Student: The target is a MarR family transcriptional regulator from Bacillales: MGVDERNARGGFPRKEGERADRREAGEGGGWAIAEEVEWHLRHVSALLKQKGRELLQETPLTPPQFIALQWLKEAGNLTIGELSAKMYLANSTVTDLVDRLERGGYVRRVRASHDRRVVRVELLEAGRTIIDEVIRRRQAYLAGLLRRFSPEEAEQLRRLLARLHAEMLREFESGRPVHRDD

The starting minibinder is: LEELYRLLREFVELKENGASNEEIEAVMQKYHDAAQKAAESVSEEDKEEYKDVGEDFAEKVYDYQN

Predicted starting complex, target first:
Amino acid sequence: MGVDERNARGGFPRKEGERADRREAGEGGGWAIAEEVEWHLRHVSALLKQKGRELLQETPLTPPQFIALQWLKEAGNLTIGELSAKMYLANSTVTDLVDRLERGGYVRRVRASHDRRVVRVELLEAGRTIIDEVIRRRQAYLAGLLRRFSPEEAEQLRRLLARLHAEMLREFESGRPVHRDD
Amino acid sequence: LEELYRLLREFVELKENGASNEEIEAVMQKYHDAAQKAAESVSEEDKEEYKDVGEDFAEKVYDYQN
Repeated sequence: MGVDERNARGGFPRKEGERADRREAGEGGGWAIAEEVEWHLRHVSALLKQKGRELLQETPLTPPQFIALQWLKEAGNLTIGELSAKMYLANSTVTDLVDRLERGGYVRRVRASHDRRVVRVELLEAGRTIIDEVIRRRQAYLAGLLRRFSPEEAEQLRRLLARLHAEMLREFESGRPVHRDD
Repeated sequence: LEELYRLLREFVELKENGASNEEIEAVMQKYHDAAQKAAESVSEEDKEEYKDVGEDFAEKVYDYQN
């Protein structure tokens, strides 16, 4: 149902309706592979995000709780302040989130023996399990879709996506556009 | 509280306009700083609304990161 989007809303003006029929614009040369790849990446990404949120809703976790557990899984443990900074939330908001996660058995607080103001939040096995389960369900969804592909197609998709991802990471981490010769 | 709503709107607008990750993360940091400051002075009558806007922002951060 892609109705009504004229593509003119994105801060950059587009050419008028001369491009209404891409095939007529030039026998293959009128449509860019990049245009189609961009469209598919954008729409597939949106559908994956929607599916991820649906799968999360099948758990007792809210989205902020899920993010907190992800950070704790990556770091091992964090203070409330460190977690707040990573999540861009006020300490009081993260304290409330941690209270709820602790009541659910997903994390625990640990206080330093010499300084009770230092409270670290540790991920418990139940918290690790629920995070891994959500990730596993996301992957199972894709596995189901990929069964409709031949093994060769699925492998090609994996390889090409990995290459695109690596090229983008290189450009972003370098901070310098690779097309500087324009 | 008004500053938090303004920053939330700015975050949404930057995402919708395709702003860079650096611009978006700068607004997220401004939100964090403003929310920390507001926590020191939020009235009892505003506490529930303060929590609601924080949870709204956290959900939008989830959508940005995932």

Tutor: All structures and binding effects here are computed predictions, not laboratory measurements.

Student: If the binder has serine in place of Ala35 and phenylalanine in place of Tyr50, does binding stay the same?

Tutor: No, it is predicted to increase. The starting design has no reliable docked position, whereas here Ser35 hydrogen-bonds to the backbone of the target's loop residue Ala90, and Phe50 rests against the same alanine. Either substitution could be responsible. This variant becomes the baseline for the next comparison.

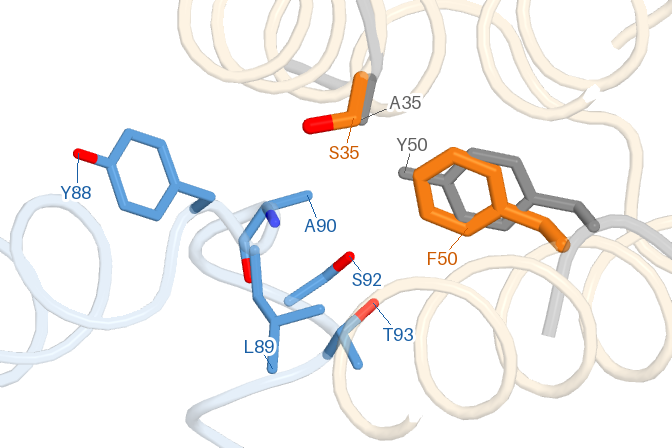
Phenylalanine in place of Tyr50 and serine in place of Ala35 near target Ala90, with old side chains gray, new ones orange and target residues blue. Here and below, any dashes link polar atoms that lie close in one sampled model; the discussion ignores those that don't recur across predictions.

Student: Any benefit from threonine in place of Phe50, leucine in place of Glu59 and glutamine in place of Asp63, all in helix 3?

Tutor: None, they are a large predicted liability, leaving no dependable pose. In the baseline, Phe50 meets target Ala90, Glu59 lies against target Pro63, and Asp63 forms a salt bridge with target Arg53. Neutral glutamine cannot keep that charge pairing, though the blame may be shared.

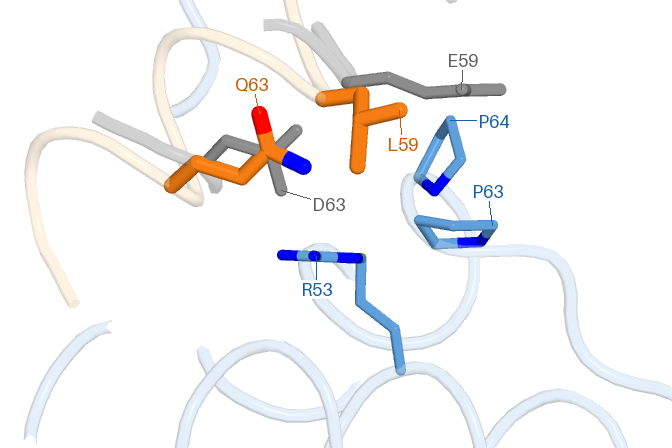
Leucine in place of Glu59 and glutamine in place of Asp63, by target Arg53, Pro63 and Pro64.

Student: Is glutamine in place of Gly54 worth synthesizing for tighter binding?

Tutor: Yes, the prediction is plainly better. Glycine only grazes target Leu89, while glutamine reaches from helix 3 to pack against Leu89 and Thr93 and hydrogen-bond to the threonine. Its length and polar tip seem suited to this mixed surface. The pose shifts too, bringing binder Tyr62 onto target Leu56 and Pro63. This is the new baseline.

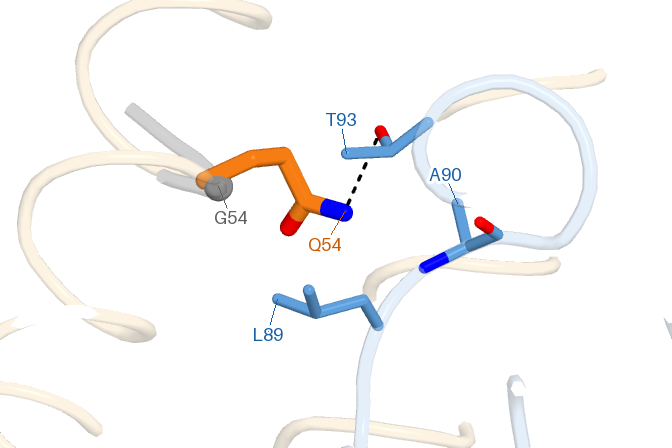
Glutamine in place of Gly54, with target Leu89, Ala90 and Thr93.

Student: Are aspartate in place of Glu22, serine in place of Phe50 and leucine in place of Phe57 likely to be harmful?

Tutor: Yes, predicted binding is far worse. Position 22 has no stable contact either way, but the smaller replacements lose Phe50's packing on target Ala90 and Phe57's on target Tyr88. Losing those rings is the likely cause, though neither is changed alone.

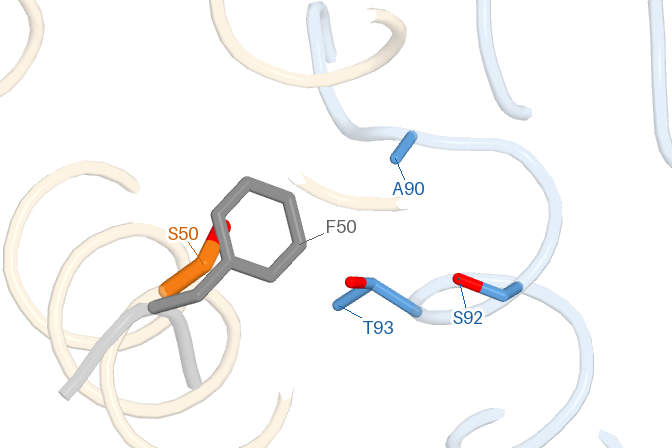
Serine in place of Phe50, near target Ala90, Ser92 and Thr93.

Student: With valine in place of Met28, does binding drop?

Tutor: Yes, it drops steeply in the prediction. Both side chains touch target Tyr88 from helix 2, but the pose moves, separating binder Ala58 from target Pro64 and binder Tyr62 from target Leu56. Perhaps short, branched valine reaches Tyr88 only at the expense of helix 3's fit.

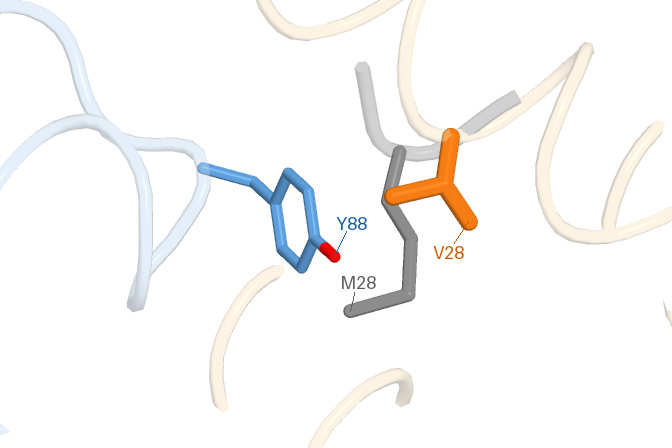
Valine in place of Met28, beside target Tyr88.

Student: If leucine in place of Ala58 is the only difference from the baseline, is binding unchanged?

Tutor: No, it is expected to decrease. Leucine keeps alanine's contacts with target Pro64 and Leu89 and adds Ile67 and Met87. However, the binder shifts, and its Tyr62 leaves target Leu56 and Pro63, while its Gln54 stops packing on target Thr93. The extra bulk may wedge its neighbors away.

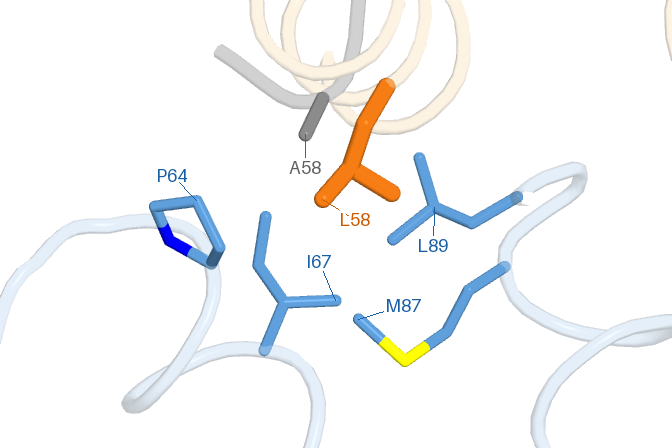
Leucine in place of Ala58, among target Pro64, Ile67, Met87 and Leu89.

Student: Any gain from serine in place of Ala39, glutamine in place of Phe50 and valine in place of Ala58?

Tutor: None. Predicted binding falls sharply, with no trustworthy pose. Ala39 only skims target Ala90 and Ser92, so replacing the ring at 50 or crowding target Pro64 and Leu89 at 58 seems more suspect, but the effects cannot be separated.

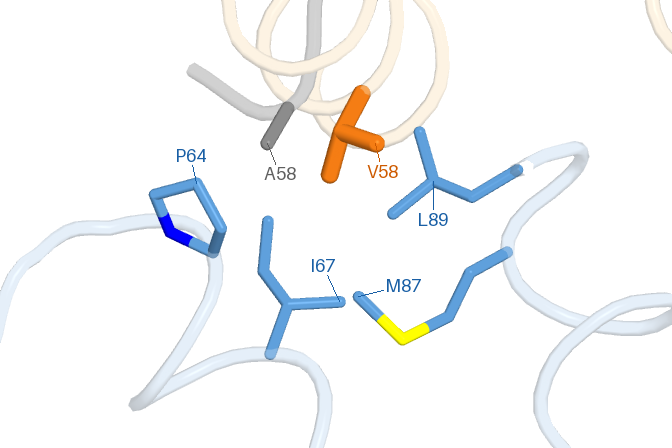
Valine in place of Ala58, near target Pro64, Ile67, Met87 and Leu89.

Student: Is isoleucine in place of Gln65 worth making?

Tutor: Probably not, as predicted binding looks unchanged. Near the end of helix 3, glutamine only brushes target Ile67, and isoleucine finds no lasting partner for its hydrophobic surface. The baseline keeps glutamine.

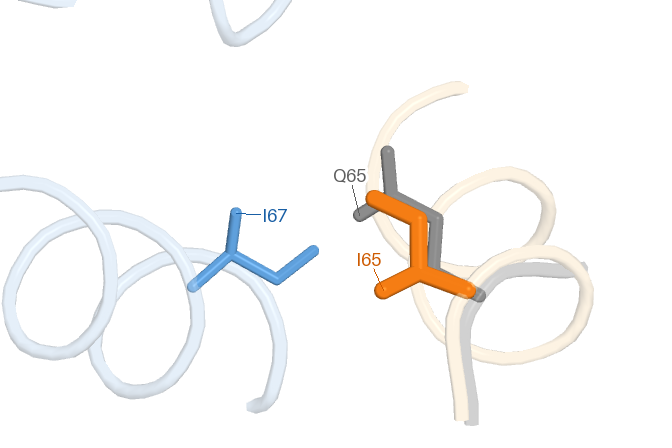
Isoleucine in place of Gln65, near target Ile67.

Student: Is tyrosine in place of Gln54 likely to hurt?

Tutor: Yes, it is predicted to be harmful. Tyrosine still packs against target Thr93 but loses the hydrogen bond to it and the contact with Leu89. In the shifted pose, binder Lys51 also approaches target Arg100, a like charge. A rigid ring apparently fits less well than a flexible amide.

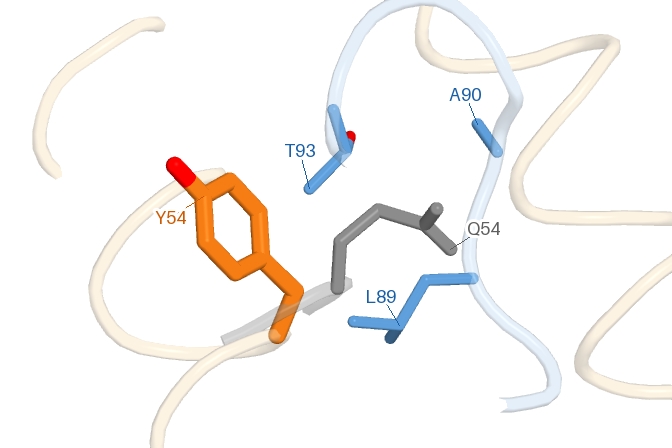
Tyrosine in place of Gln54, with target Leu89, Ala90 and Thr93.

Student: Judge methionine in place of Glu22, phenylalanine in place of Ser35 and threonine in place of Gln36. Does binding fall?

Tutor: Yes, heavily in the prediction, and no convincing pose remains. Baseline Glu22 has no regular partner, Ser35 lightly touches target Ala90, and Gln36 packs on Ala90 while hydrogen-bonding to the backbone and side chain of target Asn91. Threonine may be too short for those bonds, or phenylalanine too bulky beside the loop.

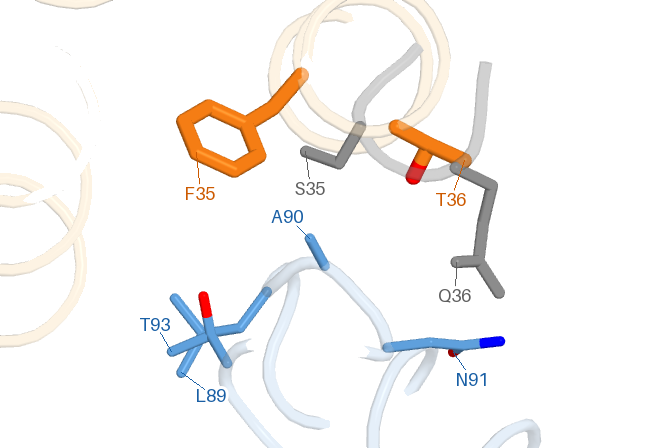
Threonine in place of Gln36 and phenylalanine in place of Ser35, by target Ala90 and Asn91.

Student: Would binding stay the same with glutamate in place of Gln36, isoleucine in place of Gln54 and phenylalanine in place of Glu59?

Tutor: No, a large decrease is predicted, without a credible docked position. The original residues hydrogen-bond to target Asn91, hydrogen-bond to target Thr93 and form a salt bridge with target Arg53, respectively. Isoleucine and phenylalanine side chains cannot make such polar links, which may explain the loss.

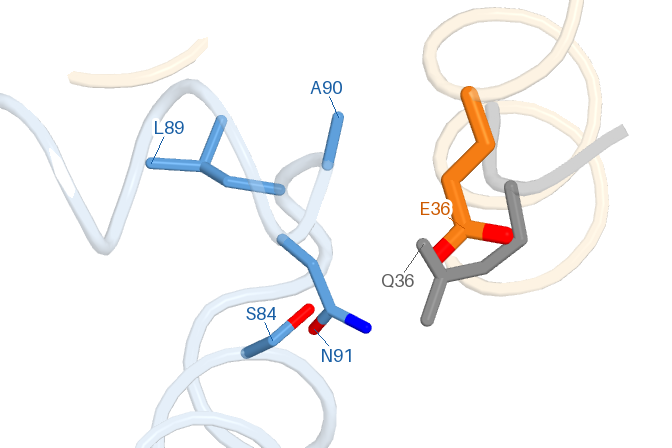
Glutamate in place of Gln36, near target Ser84, Leu89, Ala90 and Asn91.

Student: Any benefit from glutamate in place of Gln36 with histidine in place of Phe50?

Tutor: None, the pair is a predicted liability. Glutamate keeps the packing on target Ala90 and the bond to Asn91's backbone, but loses the bond to its side chain, perhaps because it cannot donate a hydrogen. Histidine, smaller and more polar than phenylalanine, makes only glancing contact around Ala90. Either could account for the decline.

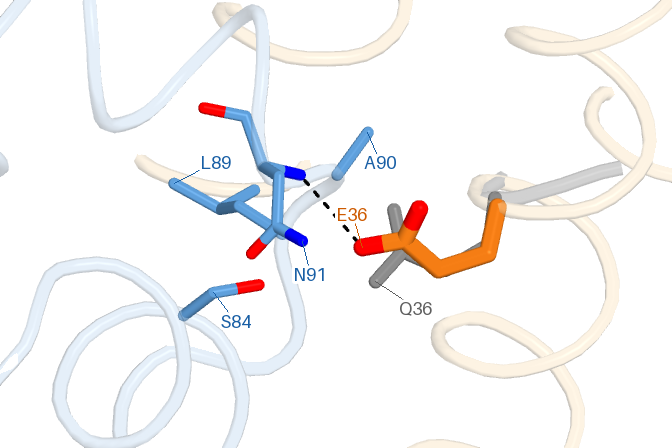
Glutamate in place of Gln36, beside target Ala90 and Asn91.

Student: Is a variant with isoleucine in place of Met28 and tyrosine in place of Gln29 worth synthesizing?

Tutor: No, it is predicted to bind far worse. Isoleucine still meets target Tyr88, while tyrosine loses Gln29's faint contact with it. The pose moves, and binder Gln36 loses its bond to the side chain of target Asn91. This echoes valine at 28, suggesting that branching there is unwelcome, though Tyr29 may contribute.

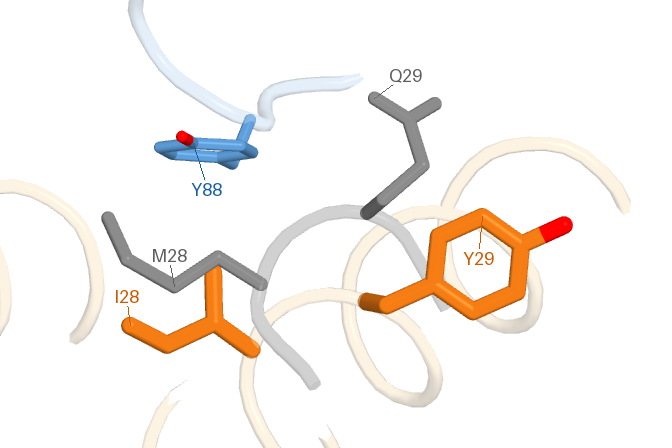
Isoleucine in place of Met28 and tyrosine in place of Gln29, by target Tyr88.

Student: Are phenylalanine in place of Tyr31, methionine in place of Glu55 and glutamate in place of Gln65 likely to do harm?

Tutor: No, together they bring a large predicted benefit and become the baseline. Glu55 has no steady partner, whereas methionine packs against target Pro64 and Leu97, a nonpolar patch suited to a flexible hydrophobic chain. Position 31 stays marginal near target Tyr88, and 65 loses its light touch on target Ile67. Binder Gln54 also gains a bond to target Ala90's backbone. Met55 is the likeliest contributor, but it is not isolated.

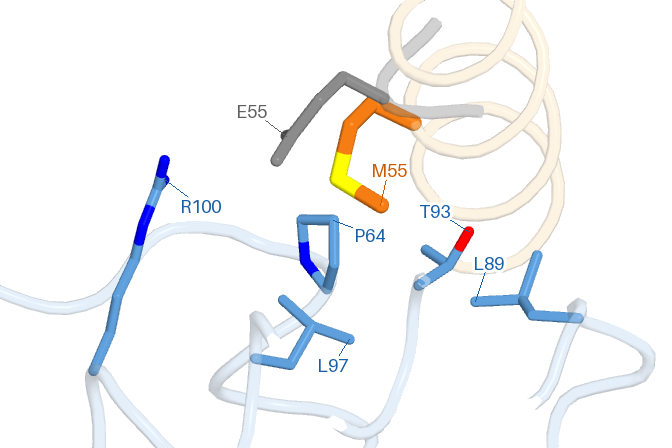
Methionine in place of Glu55, near target Pro64, Leu97 and Arg100.

Student: Does binding drop with arginine in place of Lys37?

Tutor: No, it holds steady in the prediction. Both are positively charged, and neither engages the target consistently from this spot on helix 2. Lysine stays.

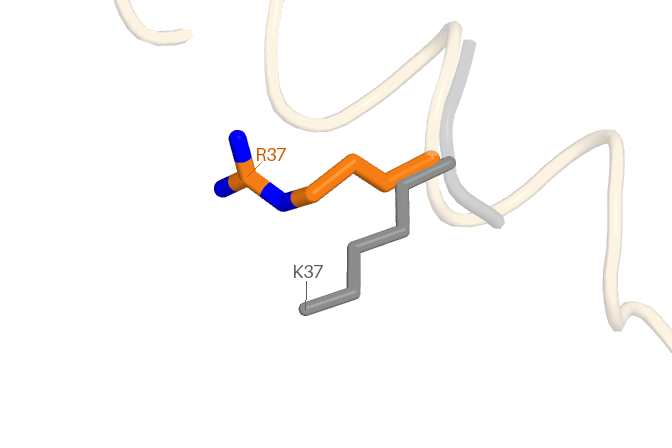
Arginine in place of Lys37, with no target residue close enough to draw.

Student: If histidine in place of Tyr62 is the only change, is binding the same?

Tutor: No, it is predicted to decrease greatly. Tyrosine nestles among target Leu56, Pro63, Phe66 and Ile67, while histidine keeps only Ile67. The pose shifts, and binder Asp63's backbone loses its bond to target Lys49. The smaller, more polar ring probably fills this hydrophobic site poorly.

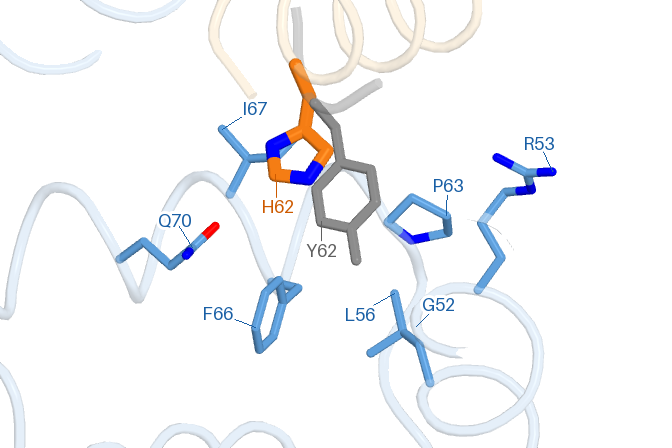
Histidine in place of Tyr62, among target Leu56, Pro63, Phe66 and Ile67.

Student: Any gain from arginine in place of His32, isoleucine in place of Gln54 and glutamine in place of Asn66?

Tutor: None. Predicted binding is much weaker, with no reliable pose. Baseline His32 packs against target Ala85, Tyr88 and Leu89 and bonds to Leu89's backbone, a fit that long, charged arginine may not reproduce. Isoleucine lacks the amide Gln54 offers target Thr93 and Ala90. Asn66 bonds to target Arg138 through its backbone, so its side chain may matter less.

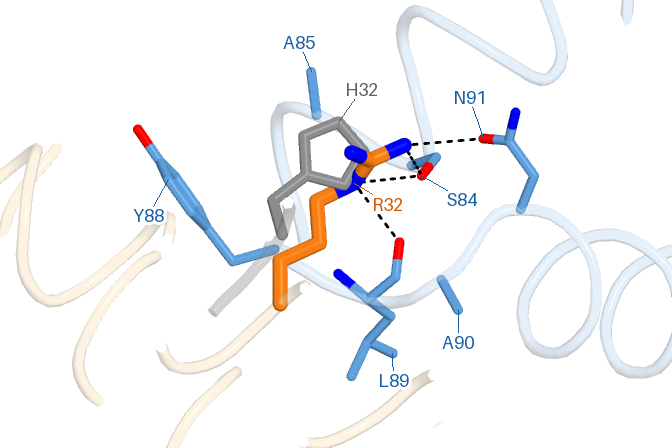
Arginine in place of His32, near target Ala85, Tyr88 and Leu89.

Student: Which design comes out best overall?

Tutor: The one carrying Phe31, Ser35, Phe50, Gln54, Met55 and Glu65, which has a confidently modelled interface and is predicted to bind far better than the start: LEELYRLLREFVELKENGASNEEIEAVMQKFHDASQKAAESVSEEDKEEFKDVQMDFAEKVYDYEN

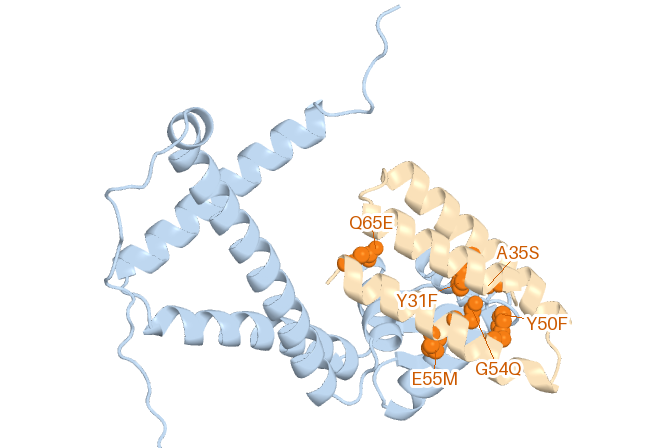
The final complex, with the target pale blue, the binder pale orange and side chains that differ from the start as orange spheres.

Student: What does this target want from a binder?

Tutor: The predictions favor covering two areas. Around the target's Tyr88 to Thr93, they favor unbranched Met28, the rings of His32, Phe50 and Phe57, small Ser35, and glutamines at 36 and 54 for hydrogen bonds. Around target Pro63 and Pro64, they favor a large aromatic at 62, hydrophobic Met55 and small Ala58, with acidic Asp63 pairing with target Arg53.

The single substitutions give the clearest warnings: avoid a short, branched residue at 28, a bulky ring at 54, added size at 58 and a smaller polar ring at 62. Most other preferences are inferred from contacts and combined changes, while the substitutions at 37 and 65, made alone, have little predicted effect.